How does a binder grip a helical surface where greasy side chains lie among polar and charged ones? It has to cover the hydrocarbon without stranding groups that need water or a hydrogen-bond partner. That is the problem an HPt domain-containing protein from Aliidiomarina poses for a nanobody.

The target: MQGKDAQLDTELLQQYVEILGKEGIAASFITFESMCPQYLQELHGLMGLENETAIRQCAHKMKGSCRSLGFIRLGQSMEVIEKEQWTMAQLEARVSAWGPMMHEDIAAAKAWLANQT

The starting nanobody: QVQLQESGGGLVQAGDSLRLSCAASGRGFKLLFMGWFRQAPGKEREFVAGIRWEDGSIHYADFVKGRFTISRDNVKNTVYLQMNSLKPEDTAVYYCAALVQNIGDGFVLLELYWGQGTQVTVSS

Predicted starting complex, target first:
Amino acid sequence: MQGKDAQLDTELLQQYVEILGKEGIAASFITFESMCPQYLQELHGLMGLENETAIRQCAHKMKGSCRSLGFIRLGQSMEVIEKEQWTMAQLEARVSAWGPMMHEDIAAAKAWLANQT
Amino acid sequence: QVQLQESGGGLVQAGDSLRLSCAASGRGFKLLFMGWFRQAPGKEREFVAGIRWEDGSIHYADFVKGRFTISRDNVKNTVYLQMNSLKPEDTAVYYCAALVQNIGDGFVLLELYWGQGTQVTVSS
């Protein structure tokens, strides 16, 4: 069993496929993808203000959104921001890496979905 | 937060009918799906029937074979399962399930809620 850095929660996604069908969960992936620029814009703005409490609150909400759609490592990355100690340099590096990782993981979810019968 | 209230289970004889109902209540959610799962003793929970809330499309597990009919009341956020020609193998705890989407803070969140379950027992 993969640890907390696994890419996708496929058990959860299989349950969603049963409930919503492939088209339904695909729509949820599209909605998540369309909202991610707003998430990152908000987080970058808060980083510019160096408002640590608000940064952690934003990360908490991003974590929940990610996990609810089966994006394990995207959510884990936000949990680090929410709950751990970091410098602003570490924070900036993590947020910079999250964008490309998000695109990679959404693509993986869509590919996984295409292989479901 | 969403709460689900099931009703309508009971003890019946093979060939009888039962009607289950489940109402979703709460605030701040968009309903995506409501439906029914069941779990017989010693077995895994399995899908029975469901309605995708946006377009009202209905889906049944293969074992239903026309014996069960699912319907909804959109205004009351309520789903109904009419179970006809019941068989002893239909004996299980029946769980209402609802999948919701919350966008209240501008963040998309999907949550799957379960009712407490209602027992259906079919004797031969």
């Amino acid at each position: 069993m993969q640890g907390k850095d696994a890419q996708l929660d496929t058990e959860l996604l299989q349950q969603y496929v049963e409930i919503l069908g492939k088209e339904g969960i695909a729509a949820s992936f599209i909605t998540f993808e369309s909202m991610c620029p707003q998430y990152l814009q908000e987080l970058h703005g808060l980083m510019g203000l160096e408002n640590e409490t608000a940064i952690r609150q934003c990360a908490h909400k991003m974590k929940g959104s990610c996990r609810s759609l089966g994006f394990i490592r995207l959510g884990q990355s936000m949990e680090v921001i929410e709950k751990e100690q970091w410098t602003m340099a570490q924070l900036e590096a993590r947020v910079s890496a999250w964008g490309p990782m998000m695109h990679e993981d959404i693509a993986a979810a869509k590919a996984w979905l295409a292989n479901q019968t | 937060q969403v709460q689900l209230q099931e009703s309508g289970g009971g003890l019946v004889q093979a060939g009888d009918s039962l009607r289950l109902s489940c109402a979703a209540s709460g605030r701040g959610f968009k309903l995506l799906f409501m439906g029914w799962f069941r779990q017989a003793p010693g077995k895994e929970r399995e899908f029975v029937a469901g309605i995708r809330w946006e377009d009202g499309s209905i889906h049944y597990a293969d074992f239903v074979k026309g014996r069960f009919t699912i319907s909804r009341d959109n205004v009351k956020n309520t789903v109904y399962l009419q179970m006809n020609s019941l068989k002893p193998e239909d004996t299980a705890v029946y769980y209402c399930a609802a999948l919701v989407q919350n966008i209240g803070d501008g963040f998309v969140l999907l949550e799957l809620y379960w009712g407490q379950g209602t027992q259906v027992t079919v004797s031969s």

All structures and binding outcomes here are computed, not measured. Numbering runs sequentially along each chain, not by an antibody scheme. Each candidate edits the running best nanobody, initially the starting design.

What follows from R52->W with L112->S? In CDR2, R52 hydrogen-bonds to the backbone of target I19 and L20 and leans on L20, while L112 in CDR3 touches target Q15 and I19. The pair is predicted to be severely damaging. No reliable bound arrangement emerges, so contacts cannot tell us why.

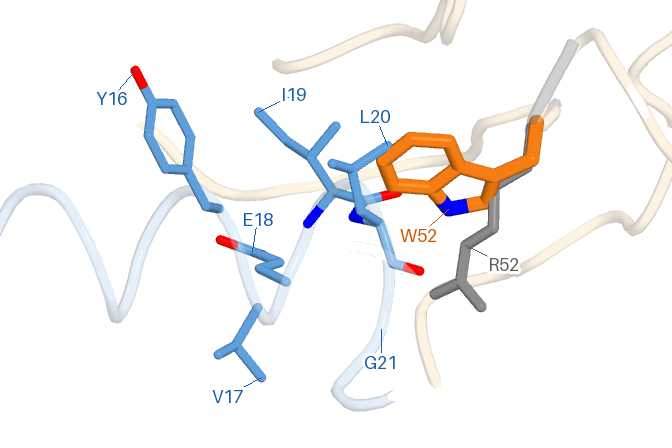
R52->W, overlaid on the earlier pose, is shown near target I19 and L20, with the old side chain gray, the new one orange and target residues blue. Each close-up shows one of several predicted models, with close polar atoms joined by dashes; some don't hold up in repeat predictions, and the text doesn't count them.

How about R52->K at that same backbone site, with G106->Y, where the CDR3 glycine grazes target M35 and Y39? This candidate is expected to reduce affinity. Y106 reaches target Y39, E42 and K61, but K52 bonds only to target L20, which binder L32 no longer touches. Lysine may keep arginine's charge without matching its spread of hydrogen-bond donors.

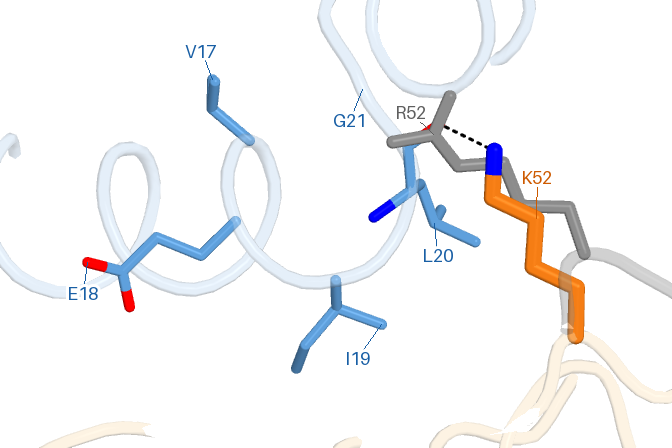
R52->K is shown beside target I19 and L20.

In CDR3, D105 forms a salt bridge with target K61, and L112 rests on target Q15 and I19. What do D105->W and L112->H do? They are predicted to be damaging. W105 finds no lasting partner, H112 shifts to target Y16, and binder L109 leaves target S68. Either edit could be responsible.

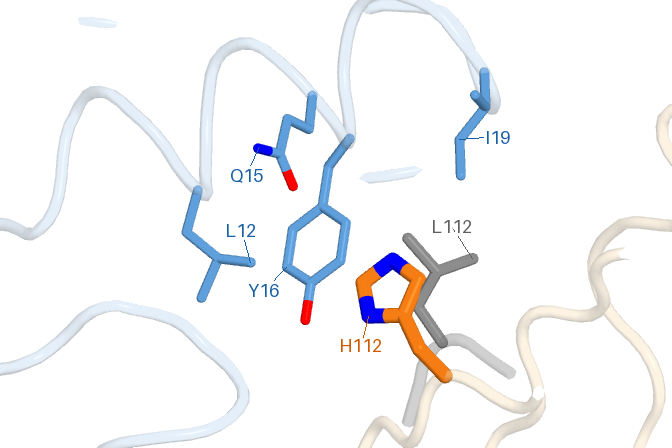
L112->H is shown with target Q15, Y16 and I19.

What if R52->L replaces the donor to the target's I19 and L20 backbone, while L112->F enlarges the side chain against target Q15 and I19? The combination is expected to reduce affinity sharply. F112 adds target Y16, and L52 still touches target L20, but its side chain cannot hydrogen-bond. Extra packing probably fails to repay the lost bonds.

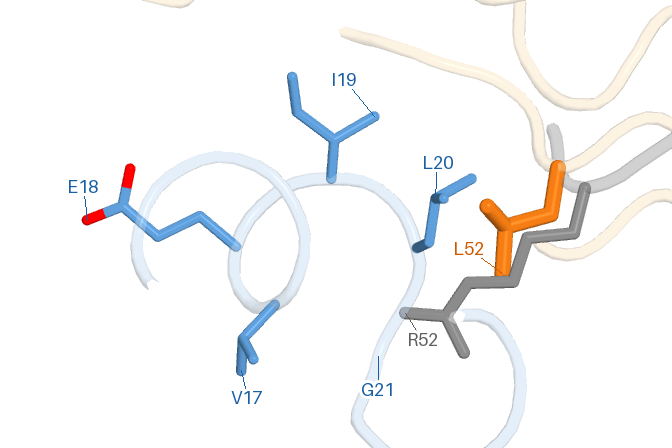
R52->L is shown near target I19 and L20.

G56 in CDR2 has no regular target partner, and L109 in CDR3 lies against target G64 and S68. Where do G56->D and L109->V lead? They are expected to enhance affinity, and this candidate becomes the running best. V109 settles on target S65, while D56 stays unengaged. A shorter side chain may fit this helix face better, though the added charge could also matter.

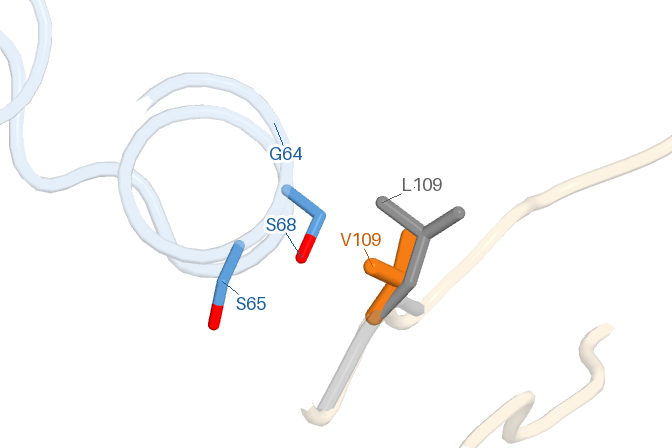
L109->V is shown against target G64, S65 and S68.

How much changes when D105->A removes the salt bridge to target K61? The edit is predicted to be tolerated, with little change, and is not carried forward. A105 only brushes the lysine. Perhaps the charge pair earns about what it costs to take its partners out of water.

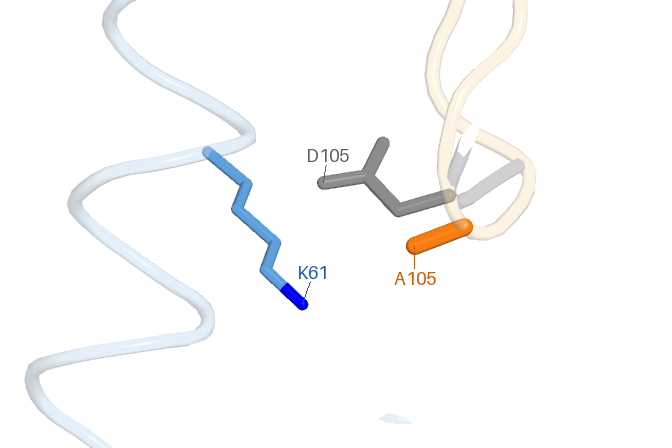
D105->A is shown with target K61.

What of G106->L, at the glycine skimming target M35 and Y39, with L112->V, at the leucine on target Q15 and I19? Together they are predicted to be very damaging. L106 meets target Q38 and Y39, and V112 moves to target Y16. Binder L32 and R52 stop packing against target L20, and R52 loses its bond to target I19, suggesting that CDR3 edits can unsettle other loops.

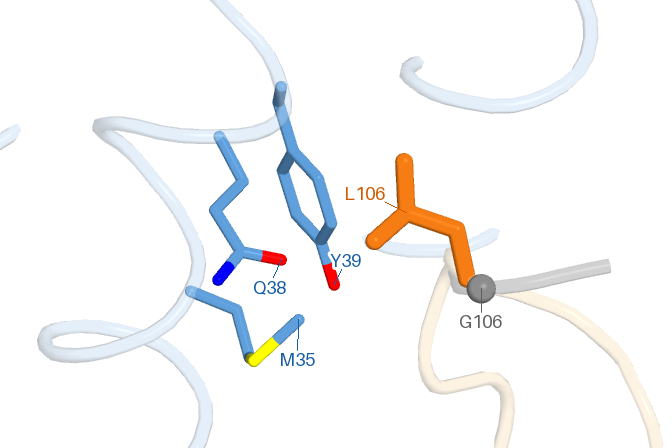
G106->L is shown among target M35, Q38 and Y39.

L32 in CDR1 touches target L20, while L110 in CDR3 contacts target Y16 and L69 and bonds through its backbone to target S68. How do L32->Q and L110->F fare? They are expected to reduce affinity. Q32 hydrogen-bonds to target S28, and F110 reaches target S28 and T31 and adds a backbone bond to Y16. Yet binder R52 loses its whole hold on target I19 and L20, which may outweigh those gains.

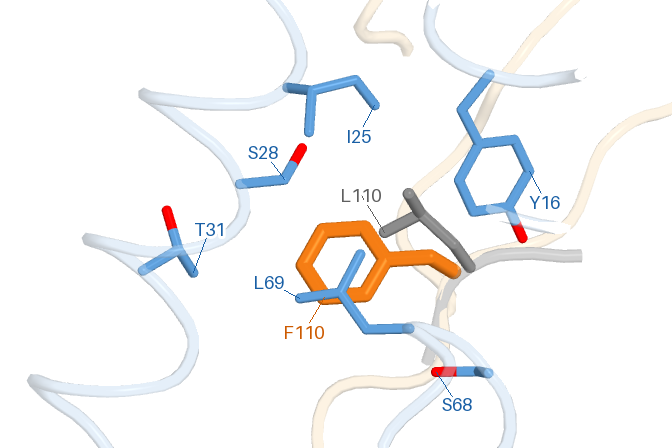
L110->F is shown with target Y16, S28, T31, S68 and L69.

What does L99->N do alone, given that this CDR3 leucine nestles against target Y16, I19 and L20? It is predicted to be highly damaging, and no trustworthy placement of the nanobody results. Asparagine is close to leucine in size, so the likely trouble is burying a polar amide among hydrophobic side chains.

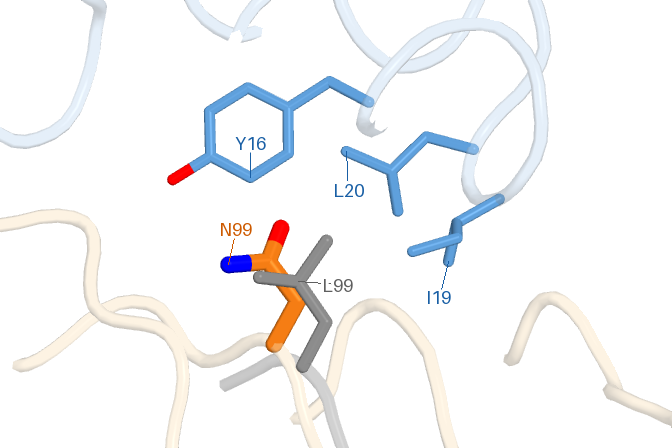
L99->N is shown beside target Y16, I19 and L20.

And L99->F in that same cluster, together with F33->Y, where the CDR1 ring touches target I19? This candidate is expected to reduce affinity greatly. F99 keeps the leucine's partners and Y33 adds target L20, but binder R52 loses its bond to target I19, and binder V108 parts from target F32. The extra bulk may wedge the surfaces apart.

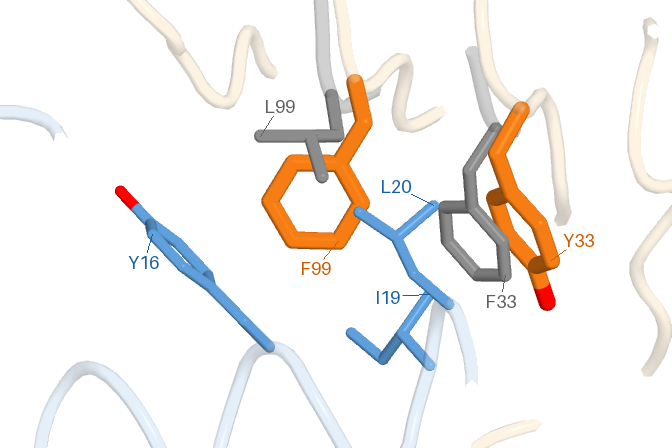
L99->F and F33->Y are shown with target Y16, I19 and L20.

Binder L32 and R52 both lean on target L20, with R52 also bonding to the backbone there. What comes of L32->V with R52->S? The edits are predicted to be strongly damaging. The modelled complex is too uncertain to read, though shorter side chains might simply fail to reach.

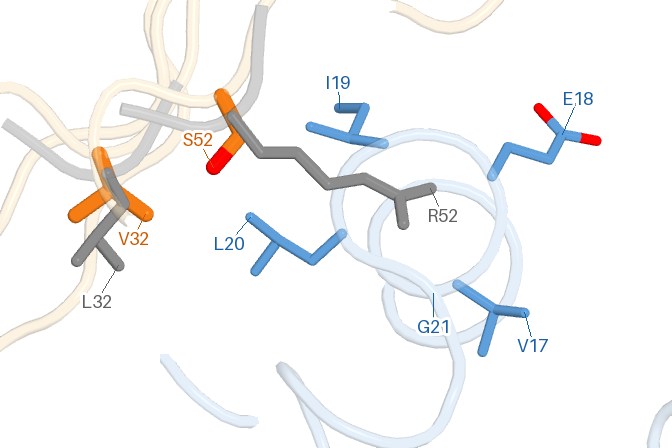
R52->S and L32->V are shown near target I19 and L20.

V108 in CDR3 touches target F32 and M35, and its backbone bonds to target Y39 and S65. What happens with V108->F? It is predicted to be advantageous and joins the running best. F108 keeps those bonds and lies against target S28, T31, F32 and L69, plausibly filling space that valine leaves open. Elsewhere, framework F47 meets target E18, and binder V109 leaves target S65.

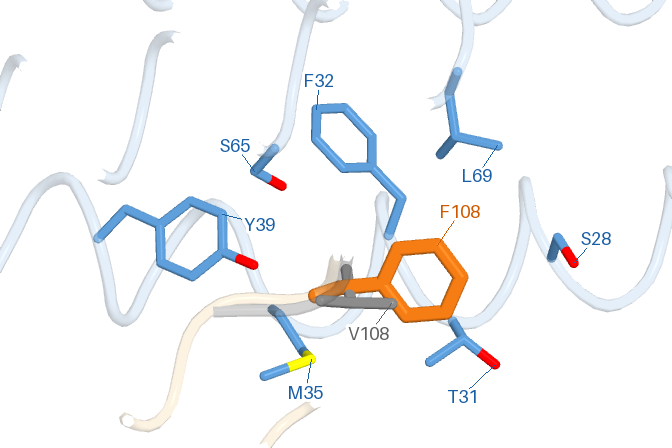
V108->F is shown among target S28, T31, F32 and L69.

What about F33->I, at the ring on target I19, with L110->I, at the leucine on target Y16 and L69? The pair is expected to reduce affinity substantially. Both isoleucines keep the old contacts, and I33 adds target L20, yet binder R52 lets go of target I19 and L20. Branching nearer the backbone may shift how the loops sit.

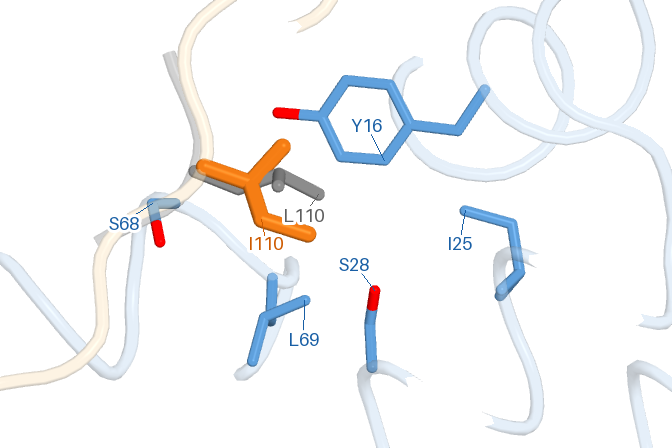
L110->I is shown with target Y16, S68 and L69.

E54 in CDR2 has no consistent target contact, and D105 now just rests against target K61. What is the effect of E54->L with D105->T? Affinity is expected to stay about level, and the running best stands. Neither new residue holds the target, again suggesting that position 105 contributes little.

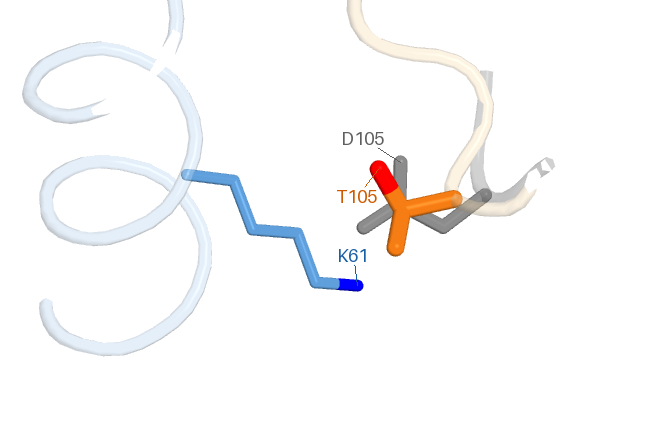
D105->T is shown beside target K61.

What does D55->E bring, lengthening a CDR2 acid that has no settled target partner? It is predicted to be tolerated, without clear gain, and is not kept. E55 is equally unengaged, so the same charge presumably still faces water.

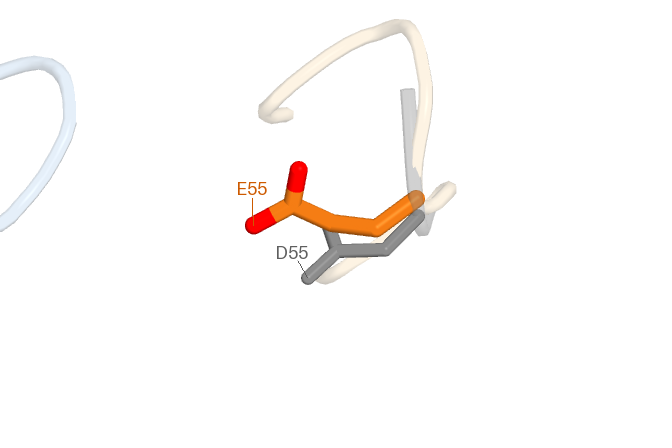
D55->E is shown with no target residue near enough to draw.

R52 bonds to the backbone of target I19 and L20, and F107 in CDR3 sits against target Y39, C58, K61 and M62. How does the site receive R52->E with F107->D? This candidate is predicted to be severely damaging. E52 touches target L20 without hydrogen bonds, D107 retains only target K61, and binder L32 and L112 lose target L20 and Q15 respectively. Carboxylates neither donate to carbonyls nor replace a ring's greasy surface, so both edits may contribute.

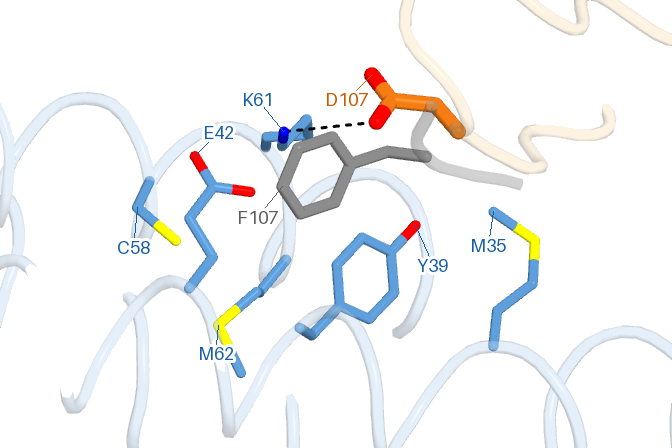
F107->D is shown with target Y39, C58, K61 and M62.

The best design overall carries G56->D, L109->V and V108->F. Together they are expected to enhance affinity greatly over the start, and the interface is modelled with confidence.

Its sequence: QVQLQESGGGLVQAGDSLRLSCAASGRGFKLLFMGWFRQAPGKEREFVAGIRWEDDSIHYADFVKGRFTISRDNVKNTVYLQMNSLKPEDTAVYYCAALVQNIGDGFFVLELYWGQGTQVTVSS

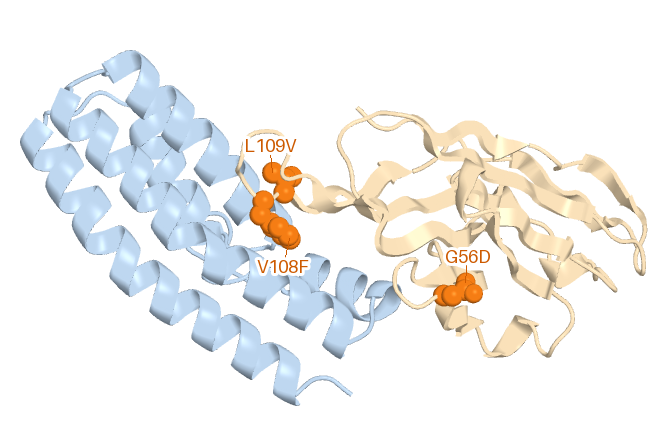
The whole final complex is shown with the target pale blue, the binder pale orange and side chains that differ from the start as orange spheres.

What, then, does this target want? Around its Y16, I19 and L20, the predictions favor leucine at binder position 99, supported by L32, F33, L110 and L112, with R52 donating hydrogen bonds to the target backbone. Every candidate that replaces R52 or breaks its bonds fares worse, although none isolates that effect. Across the neighbouring helices, they favor rings at binder positions 107 and 108, with the clearest evidence for F108. D56 and V109 are favored only as a pair.

Binder positions 54, 55 and 105 look more forgiving, with 105 accepting alanine or threonine. The predictions argue against a polar residue at 99 and, less directly, against an acid at 107 or reshaping the hydrophobic residues around target I19 and L20. Above all, they discourage gaining new contacts at the expense of that existing grip.